Q: What is the target?

A: It is a DUF2249 domain-containing protein from Rhodospirillales, possibly just one domain of it. The binder is a nanobody.

Q: Where does the nanobody sit, given these sequences?

Target: MPQATSHSTESIVDVRTLVPAQRHAKIFELVNGLAPGASFILVNDHDPKPLYYQLEAEYPKQFTWTYVERGPEVWRVAIGKIAQAA

Starting nanobody: QVQLVESGGGLVQPGGSLRLSCAASGFTVSSYLLAWFRQAPGKEREGVSWLSSRGGGSTYVDSVKDRFTISRHNANNTVYLQMNMLKPEDTAIYYCAALEGKRLGALDGDDYYWGQGTQVTVSS

The predicted pose of the binder on its target:
């Protein structure tokens, strides 16, 4: 079937079609809603490295960041929250 | 109104050092995420270092780690970037940047406030 995902909690989030305000709100929701050990793949039209630096600066050692595709046209990054003792 | 004014750029030999300063007005540096970016000729602007708005310390890209140090001096509302062991690859315009600390989800540089930039040239 051609549909990339069919699950309501699926890990792929494409923000390329959202206006900036919607992108910020979506990222805020996804990052704050990540359960320990969970992850999602962010799909963007450019390197989302500013978010990486924000996460590393504001939440050191709490998130993982793995490039799945490194452009030049499509950028995919797996962003996960580590499993830590609360 | 927010202003960031960089200074301290210049021409330096490889292996040399420079200290960049960024005087902030219109906000208190202690409440913002503070950053240095750079843009080399023909390249996209890239982040270099970040200083947490929440006391979480500093972060550096691998290429400058252990050579560059970001710091904040709250009394004079200024951000610094100490650059040691400079290489020709560090040649760029360096920009001071600030992001309000509660604004999670910055995907673009346009989400930050920016200074005018200061040129750093590392050449023998």
């Amino acid at each position: 079937m051609p549909q990339a995902t069919s699950h309501s909690t699926e890990s792929i989030v494409d923000v390329r079609t959202l206006v900036p305000a919607q992108r910020h709100a979506k990222i805020f929701e996804l990052v704050n809603g990540l359960a320990p050990g969970a992850s999602f793949i962010l799909v963007n039209d450019h390197d989302p490295k500013p978010l990486y630096y924000q996460l590393e600066a504001e939440y050191p050692k709490q998130f993982t960041w793995t490039y799945v595709e490194r452009g030049p046209e499509v950028w995919r990054v797996a962003i996960g929250k580590i499993a830590q003792a609360a | 109104q927010v202003q960031l004014v960089e200074s301290g750029g210049g021409l330096v030999q490889p292996g040399g050092s420079l200290r960049l300063s960024c005087a902030a007005s219109g906000f208190t540096v202690s409440s913002y995420l503070l950053a240095w970016f750079r843009q080399a000729p023909g390249k996209e602007r890239e982040g270099v270092s970040w200083l947490s708005s929440r006391g979480g310390g500093s972060t550096y890209v691998d290429s400058v780690k252990d050579r560059f140090t970001i710091s904040r001096h709250n009394a004079n509302n200024t951000v610094y970037l100490q650059m040691n062991m400079l290489k020709p690859e560090d040649t760029a315009i360096y920009y001071c940047a600030a992001l309000e600390g509660k604004r999670l989800g910055a995907l673009d540089g346009d989400d930050y406030y920016w200074g005018q930039g200061t040129q750093v040239t590392v050449s023998s």

A: It covers two helical stretches of the target, around His24 and from Lys49 to Glu58, and the nearby loop carrying His46. Numbering is sequential along each chain, not an antibody scheme. Every structure and outcome here is a computational prediction, and none comes from an assay. Each round swaps nanobody residues in the incumbent, the best design so far.

Q: What does R103Y do in CDR3?

A: It is predicted to be harmless but no help, so the incumbent stays. Arg103 hydrogen-bonds to the target's His24 and, through its backbone, Gln54. Tyrosine simply rests against His24, apparently an even trade.

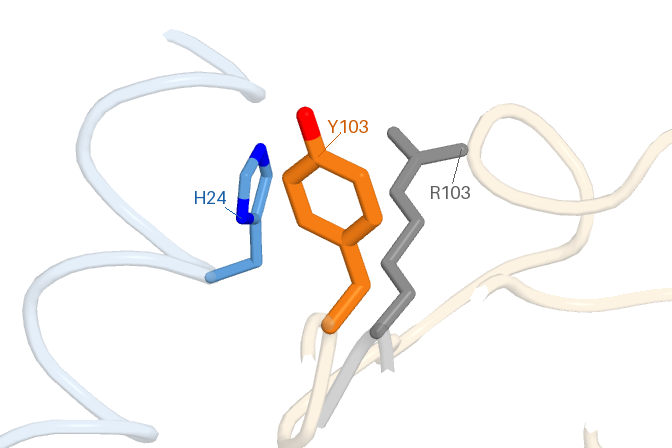
R103Y beside the target's His24, with the old side chain gray, the new one orange and target residues blue. Dashes in these pictures mark polar contacts in a single prediction; the discussion ignores those that don't recur across predictions.

Q: And G109Y, in the same loop?

A: This swap is predicted to stabilize the complex and is carried forward. Gly109 has no lasting contact, whereas tyrosine lies against the target's Pro50 and Tyr53. Aromatic rings pair well with both, which probably outweighs losing the bond from the binder's Arg103 to the target's His24.

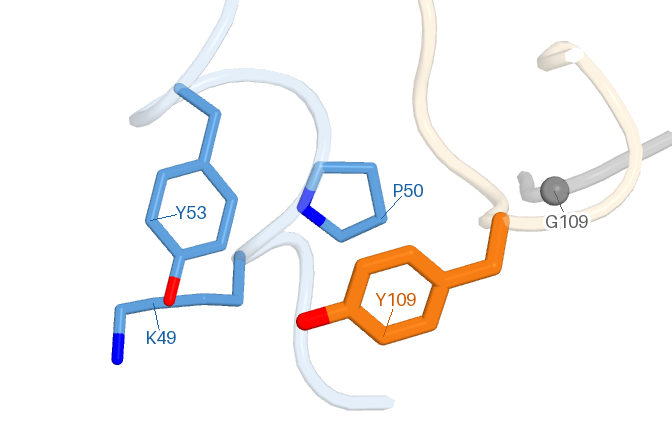
G109Y with the target's Lys49, Pro50 and Tyr53.

Q: How does L33F fare in CDR1?

A: The variant is predicted to bind better and becomes the incumbent. Leu33 touches the target's Gln54, Ala57 and Glu58, while phenylalanine meets Tyr53 and Ala57, plausibly a better match for a nonpolar ring. The binder's Arg54 also gains a salt bridge to the target's Glu58.

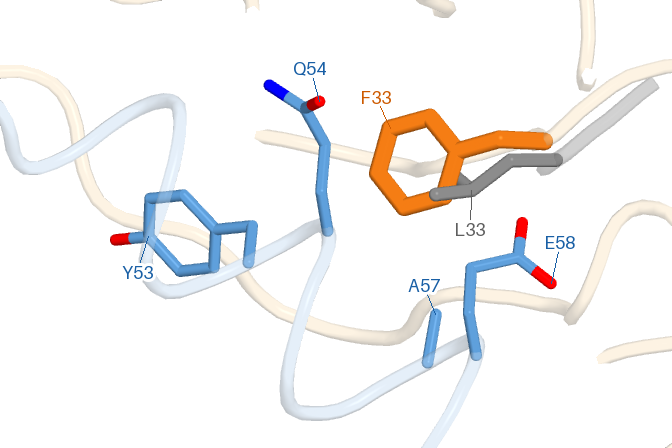
L33F with the target's Tyr53, Gln54, Ala57 and Glu58.

Q: What about L107M/Y112V in CDR3?

A: The pair is predicted to destabilize the complex severely and is dropped. Leu107 nestles against the target's Ile27 and Leu51, and Tyr112 both presses on the target's Pro50 and hydrogen-bonds to its backbone. Valine cannot supply that side-chain bond, but the variant has no reliable placement, and neither swap can be singled out.

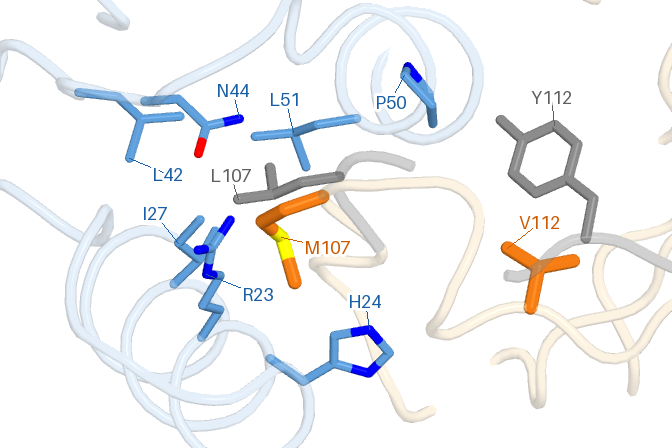
L107M/Y112V with target residues including Ile27, Pro50 and Leu51.

Q: What follows from D108G, also in CDR3?

A: Binding is predicted to diminish, so Asp108 stays. It leans on and hydrogen-bonds to the target's His46, whereas glycine only grazes His46 and Pro50. That histidine seems to favor a polar side chain within reach.

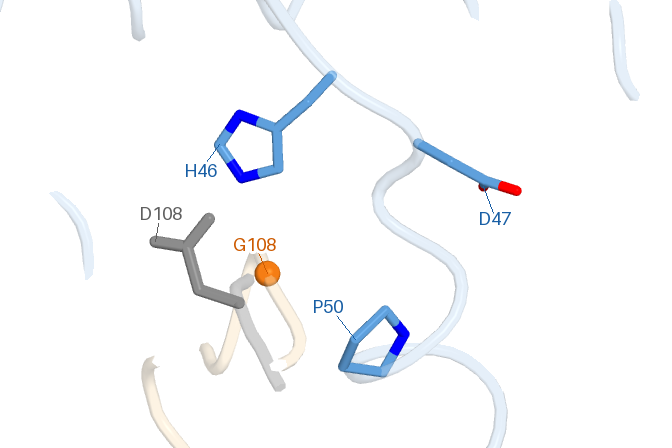
D108G with the target's His46, Asp47 and Pro50.

Q: And S53G/Y112D, spanning CDR2 and CDR3?

A: This variant is predicted to bind far worse and is set aside. The binder's Ser53 holds the target's Glu58 through both backbone and hydroxyl. Glycine lacks the hydroxyl, and aspartate removes the ring that covers the target's Pro50. No dependable binding arrangement emerges, and either loss could be responsible.

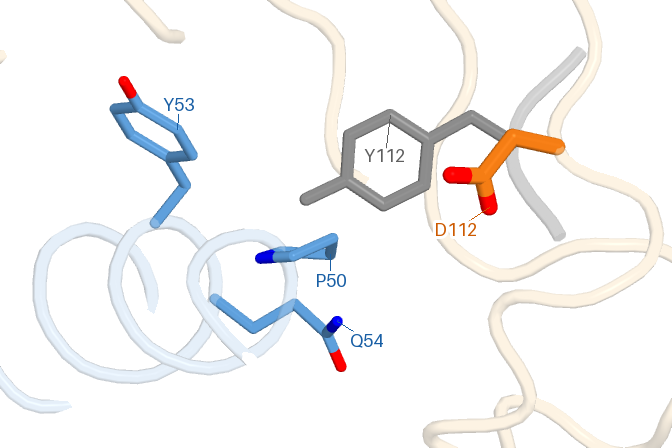
Y112D laid onto the earlier design's pose, with the target's Pro50, Tyr53 and Gln54.

Q: What happens with L107F/Y109V?

A: Together they are predicted to be very harmful, and the incumbent holds. Phenylalanine may crowd the leucine's place by the target's Ile27 and Leu51, while valine may be too short to span Pro50 and Tyr53. Both ideas are tentative, since the model cannot place this variant with confidence.

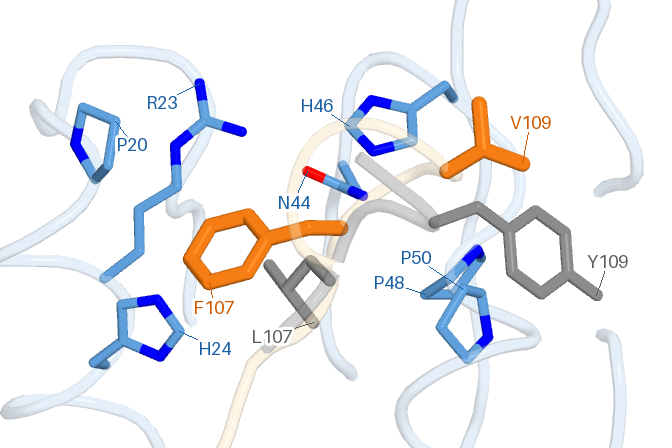
L107F/Y109V with target residues including Arg23, His24, His46 and Pro50.

Q: What does W50L do in CDR2?

A: It is predicted to boost binding and is kept. Leucine touches the same target residues as tryptophan: Tyr53, Glu56 and Ala57. The binder's Thr59 gains a hydrogen bond to the backbone of the target's Glu56, though the binder's Glu44 nears the target's like-charged Asp47. A smaller side chain may seat more easily, but the contacts leave the reason unclear.

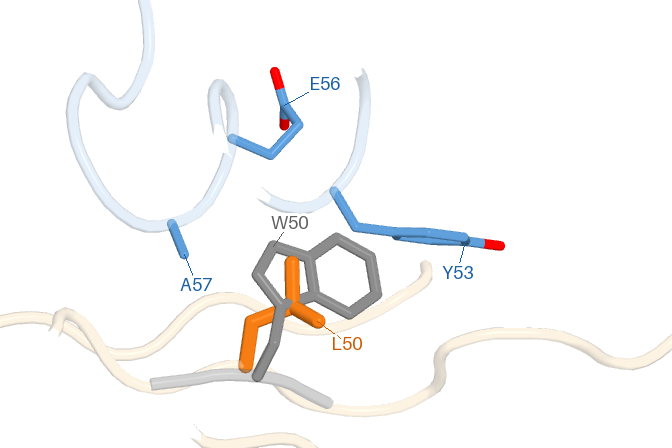
W50L with the target's Tyr53, Glu56 and Ala57.

Q: How about G105L/D108Q in CDR3?

A: The pair is predicted to be helpful and joins the incumbent. Gly105 offers only a backbone bond to the target's Gln54. Leucine bonds through its backbone to His24 instead and fills a largely hydrophobic patch formed by Ile27, Phe28, Val31, Leu51 and Gln54. Gln108 keeps the aspartate's contacts with the target's His46. Burying leucine is a plausible benefit, though this round cannot separate the swaps.

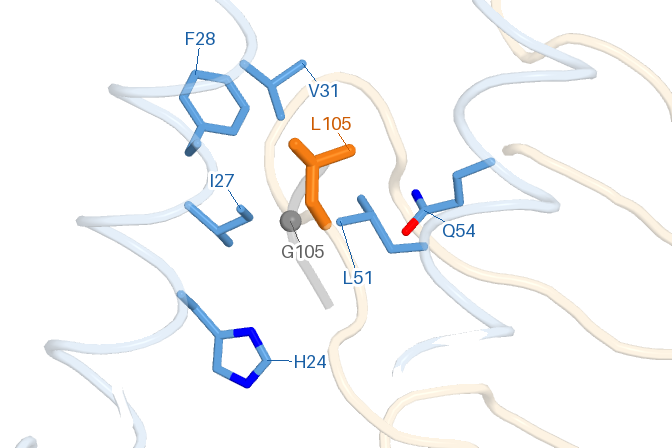
G105L with the target's His24, Ile27, Phe28, Val31, Leu51 and Gln54.

Q: What does Y112N do by itself?

A: It is predicted to destabilize the complex greatly and is rejected. No trustworthy pose remains. Asparagine can form hydrogen bonds, but probably lacks the reach and flat surface that tyrosine brings to the target's Pro50.

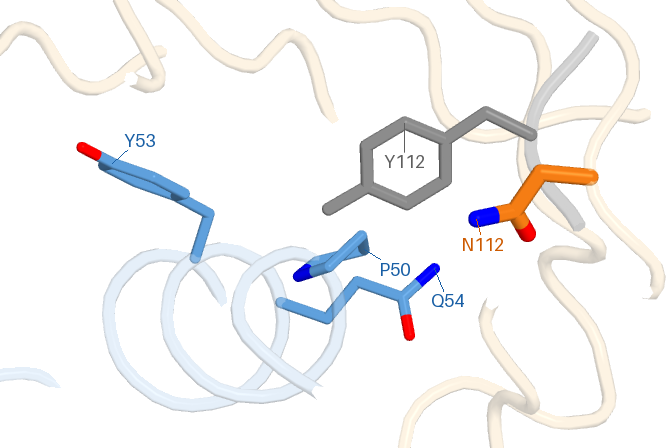
Y112N with the target's Pro50, Tyr53 and Gln54.

Q: And Y109G?

A: The return to glycine is predicted to bind worse, so Tyr109 stays. Contact with the target's Tyr53 disappears and Pro50 is only brushed, suggesting that the ring still matters in this newer setting.

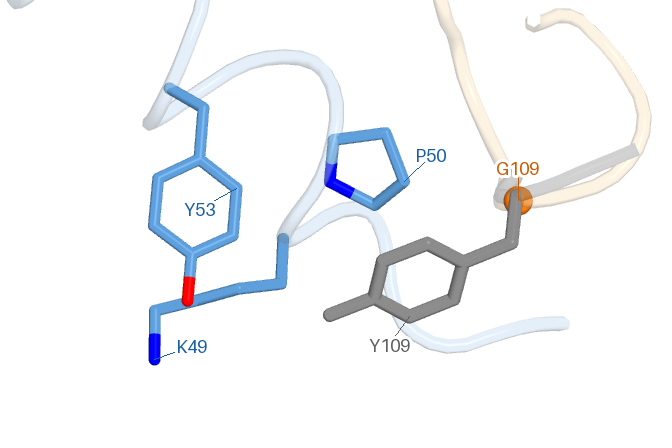
Y109G with the target's Lys49, Pro50 and Tyr53.

Q: What comes of D111N in CDR3?

A: It is predicted to be harmful and is not kept. Asp111 rests on the target's His24, and asparagine keeps that contact while adding a hydrogen bond. The contacts do not explain the decline, though losing the negative charge might.

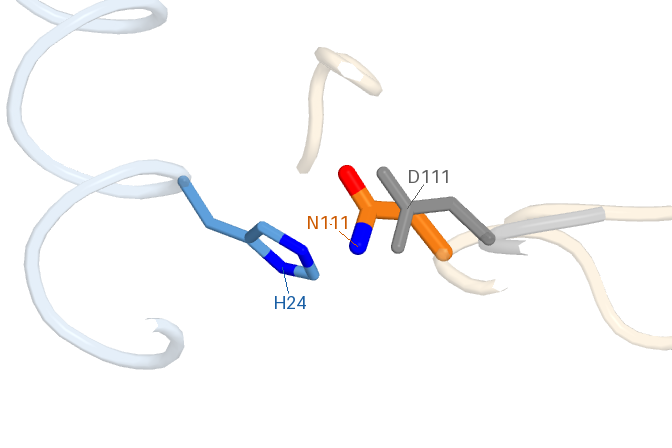
D111N with the target's His24.

Q: What about L104R, in that loop too?

A: Predicted binding is about unchanged, and the incumbent stands. Arginine gives up leucine's contact with the target's His24 but retains the backbone bond to Gln54, so the backbone may matter more than the side chain here.

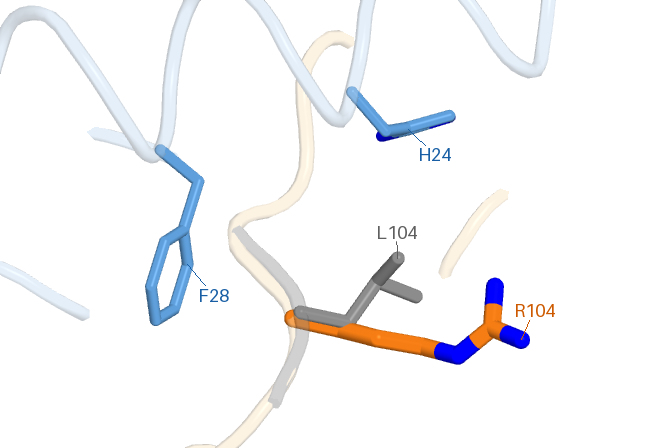
L104R with the target's His24 and Phe28.

Q: How does Y109L fare?

A: Leucine is predicted to diminish binding and is passed over. It still meets the target's Pro50 but misses Tyr53. Being hydrophobic seems insufficient without a ring broad enough to reach both.

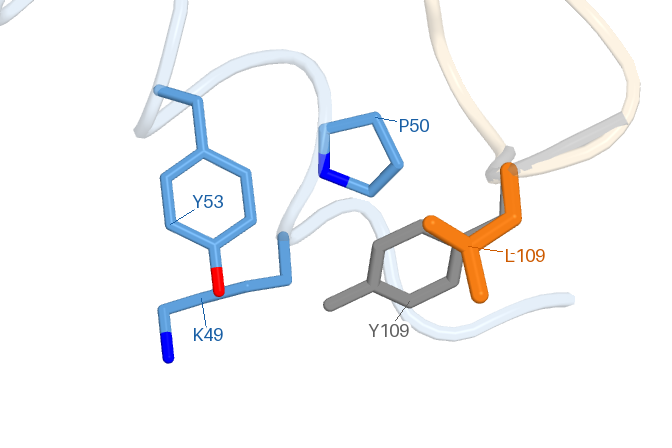
Y109L with the target's Lys49, Pro50 and Tyr53.

Q: And Y112W?

A: With tryptophan the design is predicted to bind worse, so Tyr112 remains. The larger ring touches the target's Pro50 and Tyr53 but loses the hydrogen bond to Pro50's backbone, and other CDR3 contacts shift. Tyrosine's combination of ring and hydroxyl appears to suit this spot best.

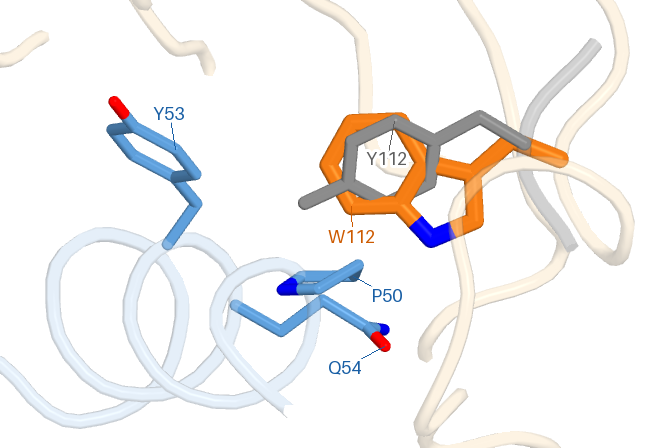
Y112W with the target's Pro50, Tyr53 and Gln54.

Q: What does T59V/Y109R do, across CDR2 and CDR3?

A: It is predicted to diminish binding sharply and is discarded. Valine settles against the target's Glu56 and Ala57, which threonine only skims. Arginine, however, makes no stable contact where tyrosine covers Pro50 and Tyr53, and CDR3 loses backbone bonds to the target's His24 and Asn44. The other swaps at 109 cast suspicion on arginine, but neither change is tested alone.

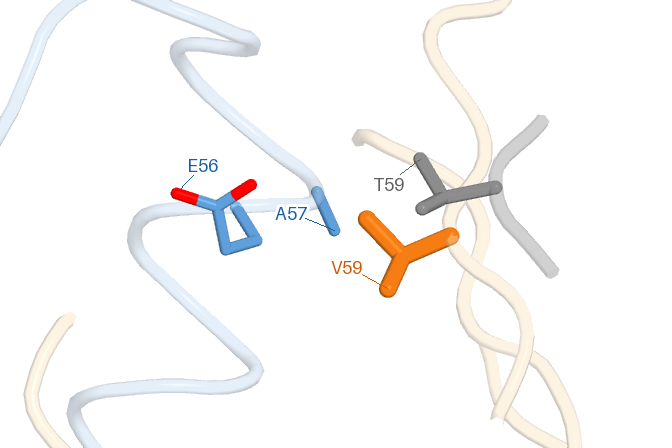
T59V with the target's Glu56 and Ala57.

Q: What about L105G?

A: A large destabilization of the complex is predicted, so Leu105 stays. Glycine makes backbone bonds to the target's His24 and Gln54 but has no side chain for the hydrophobic patch, even though the binder's Leu104 moves onto the target's Phe28 and Val31. Since Gln108 is still present, this isolates the leucine's value.

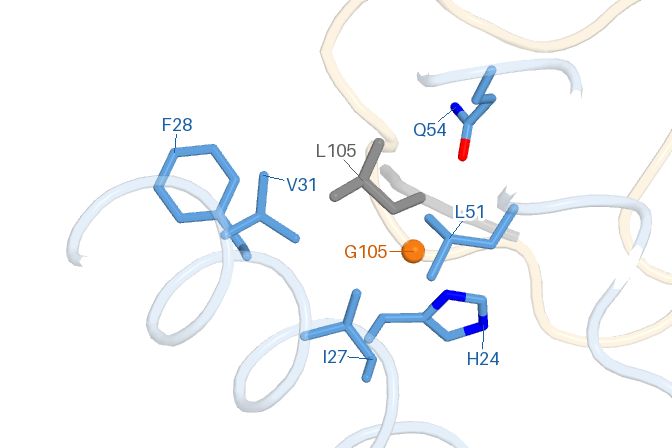
L105G with the target's His24, Ile27, Phe28, Val31, Leu51 and Gln54.

Q: And L105T?

A: Threonine is predicted to bind much worse and is not adopted. It touches the target's Ile27, Phe28 and Leu51 and adds a hydrogen bond to His24's backbone, but loses Val31 and Gln54. A short polar side chain probably fills this greasy patch too poorly for one bond to compensate.

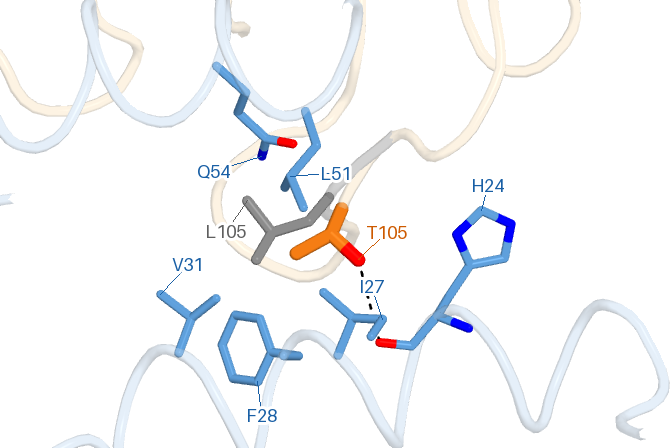
L105T with the target's His24, Ile27, Phe28, Val31, Leu51 and Gln54.

Q: Which design comes out best?

A: The one carrying L33F/W50L/G105L/D108Q/G109Y, which is predicted to bind far better than the start, with a confidently modelled interface.

Its sequence: QVQLVESGGGLVQPGGSLRLSCAASGFTVSSYFLAWFRQAPGKEREGVSLLSSRGGGSTYVDSVKDRFTISRHNANNTVYLQMNMLKPEDTAIYYCAALEGKRLLALQYDDYYWGQGTQVTVSS

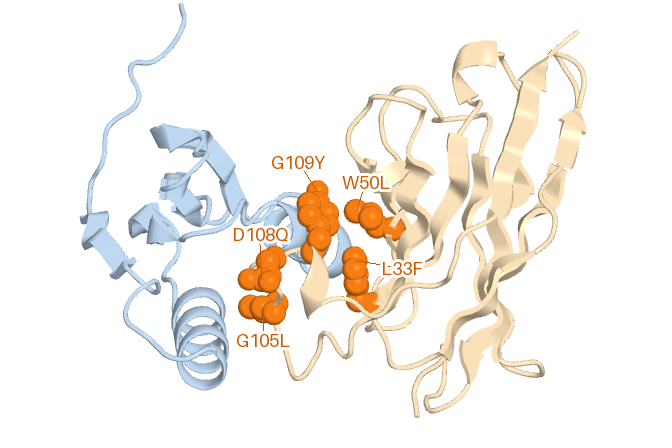
The whole final complex, with the target pale blue, the binder pale orange and side chains that differ from the start as orange spheres.

Q: What does this target want from a binder?

A: The predictions favor leucine at binder position 105, filling the target's patch of Ile27, Phe28, Val31 and Leu51. They favor tyrosines at 109 and 112 around the target's Pro50, one also reaching Tyr53 and the other bonding to Pro50's backbone. The binder's Phe33 and Leu50 suit the target's Tyr53 and Ala57, a polar side chain at 108 suits its His46, and aspartate beats asparagine at 111.

The binder's Leu107, against the target's Ile27, and its Ser52 and Ser53, bonded to the target's Glu58, also carry the modelled interface, though none is tested alone. Positions 103 and 104 tolerate the swaps tried. The predictions argue against small or polar residues at 105, glycine at 108, and giving up either tyrosine, even for another hydrophobic residue.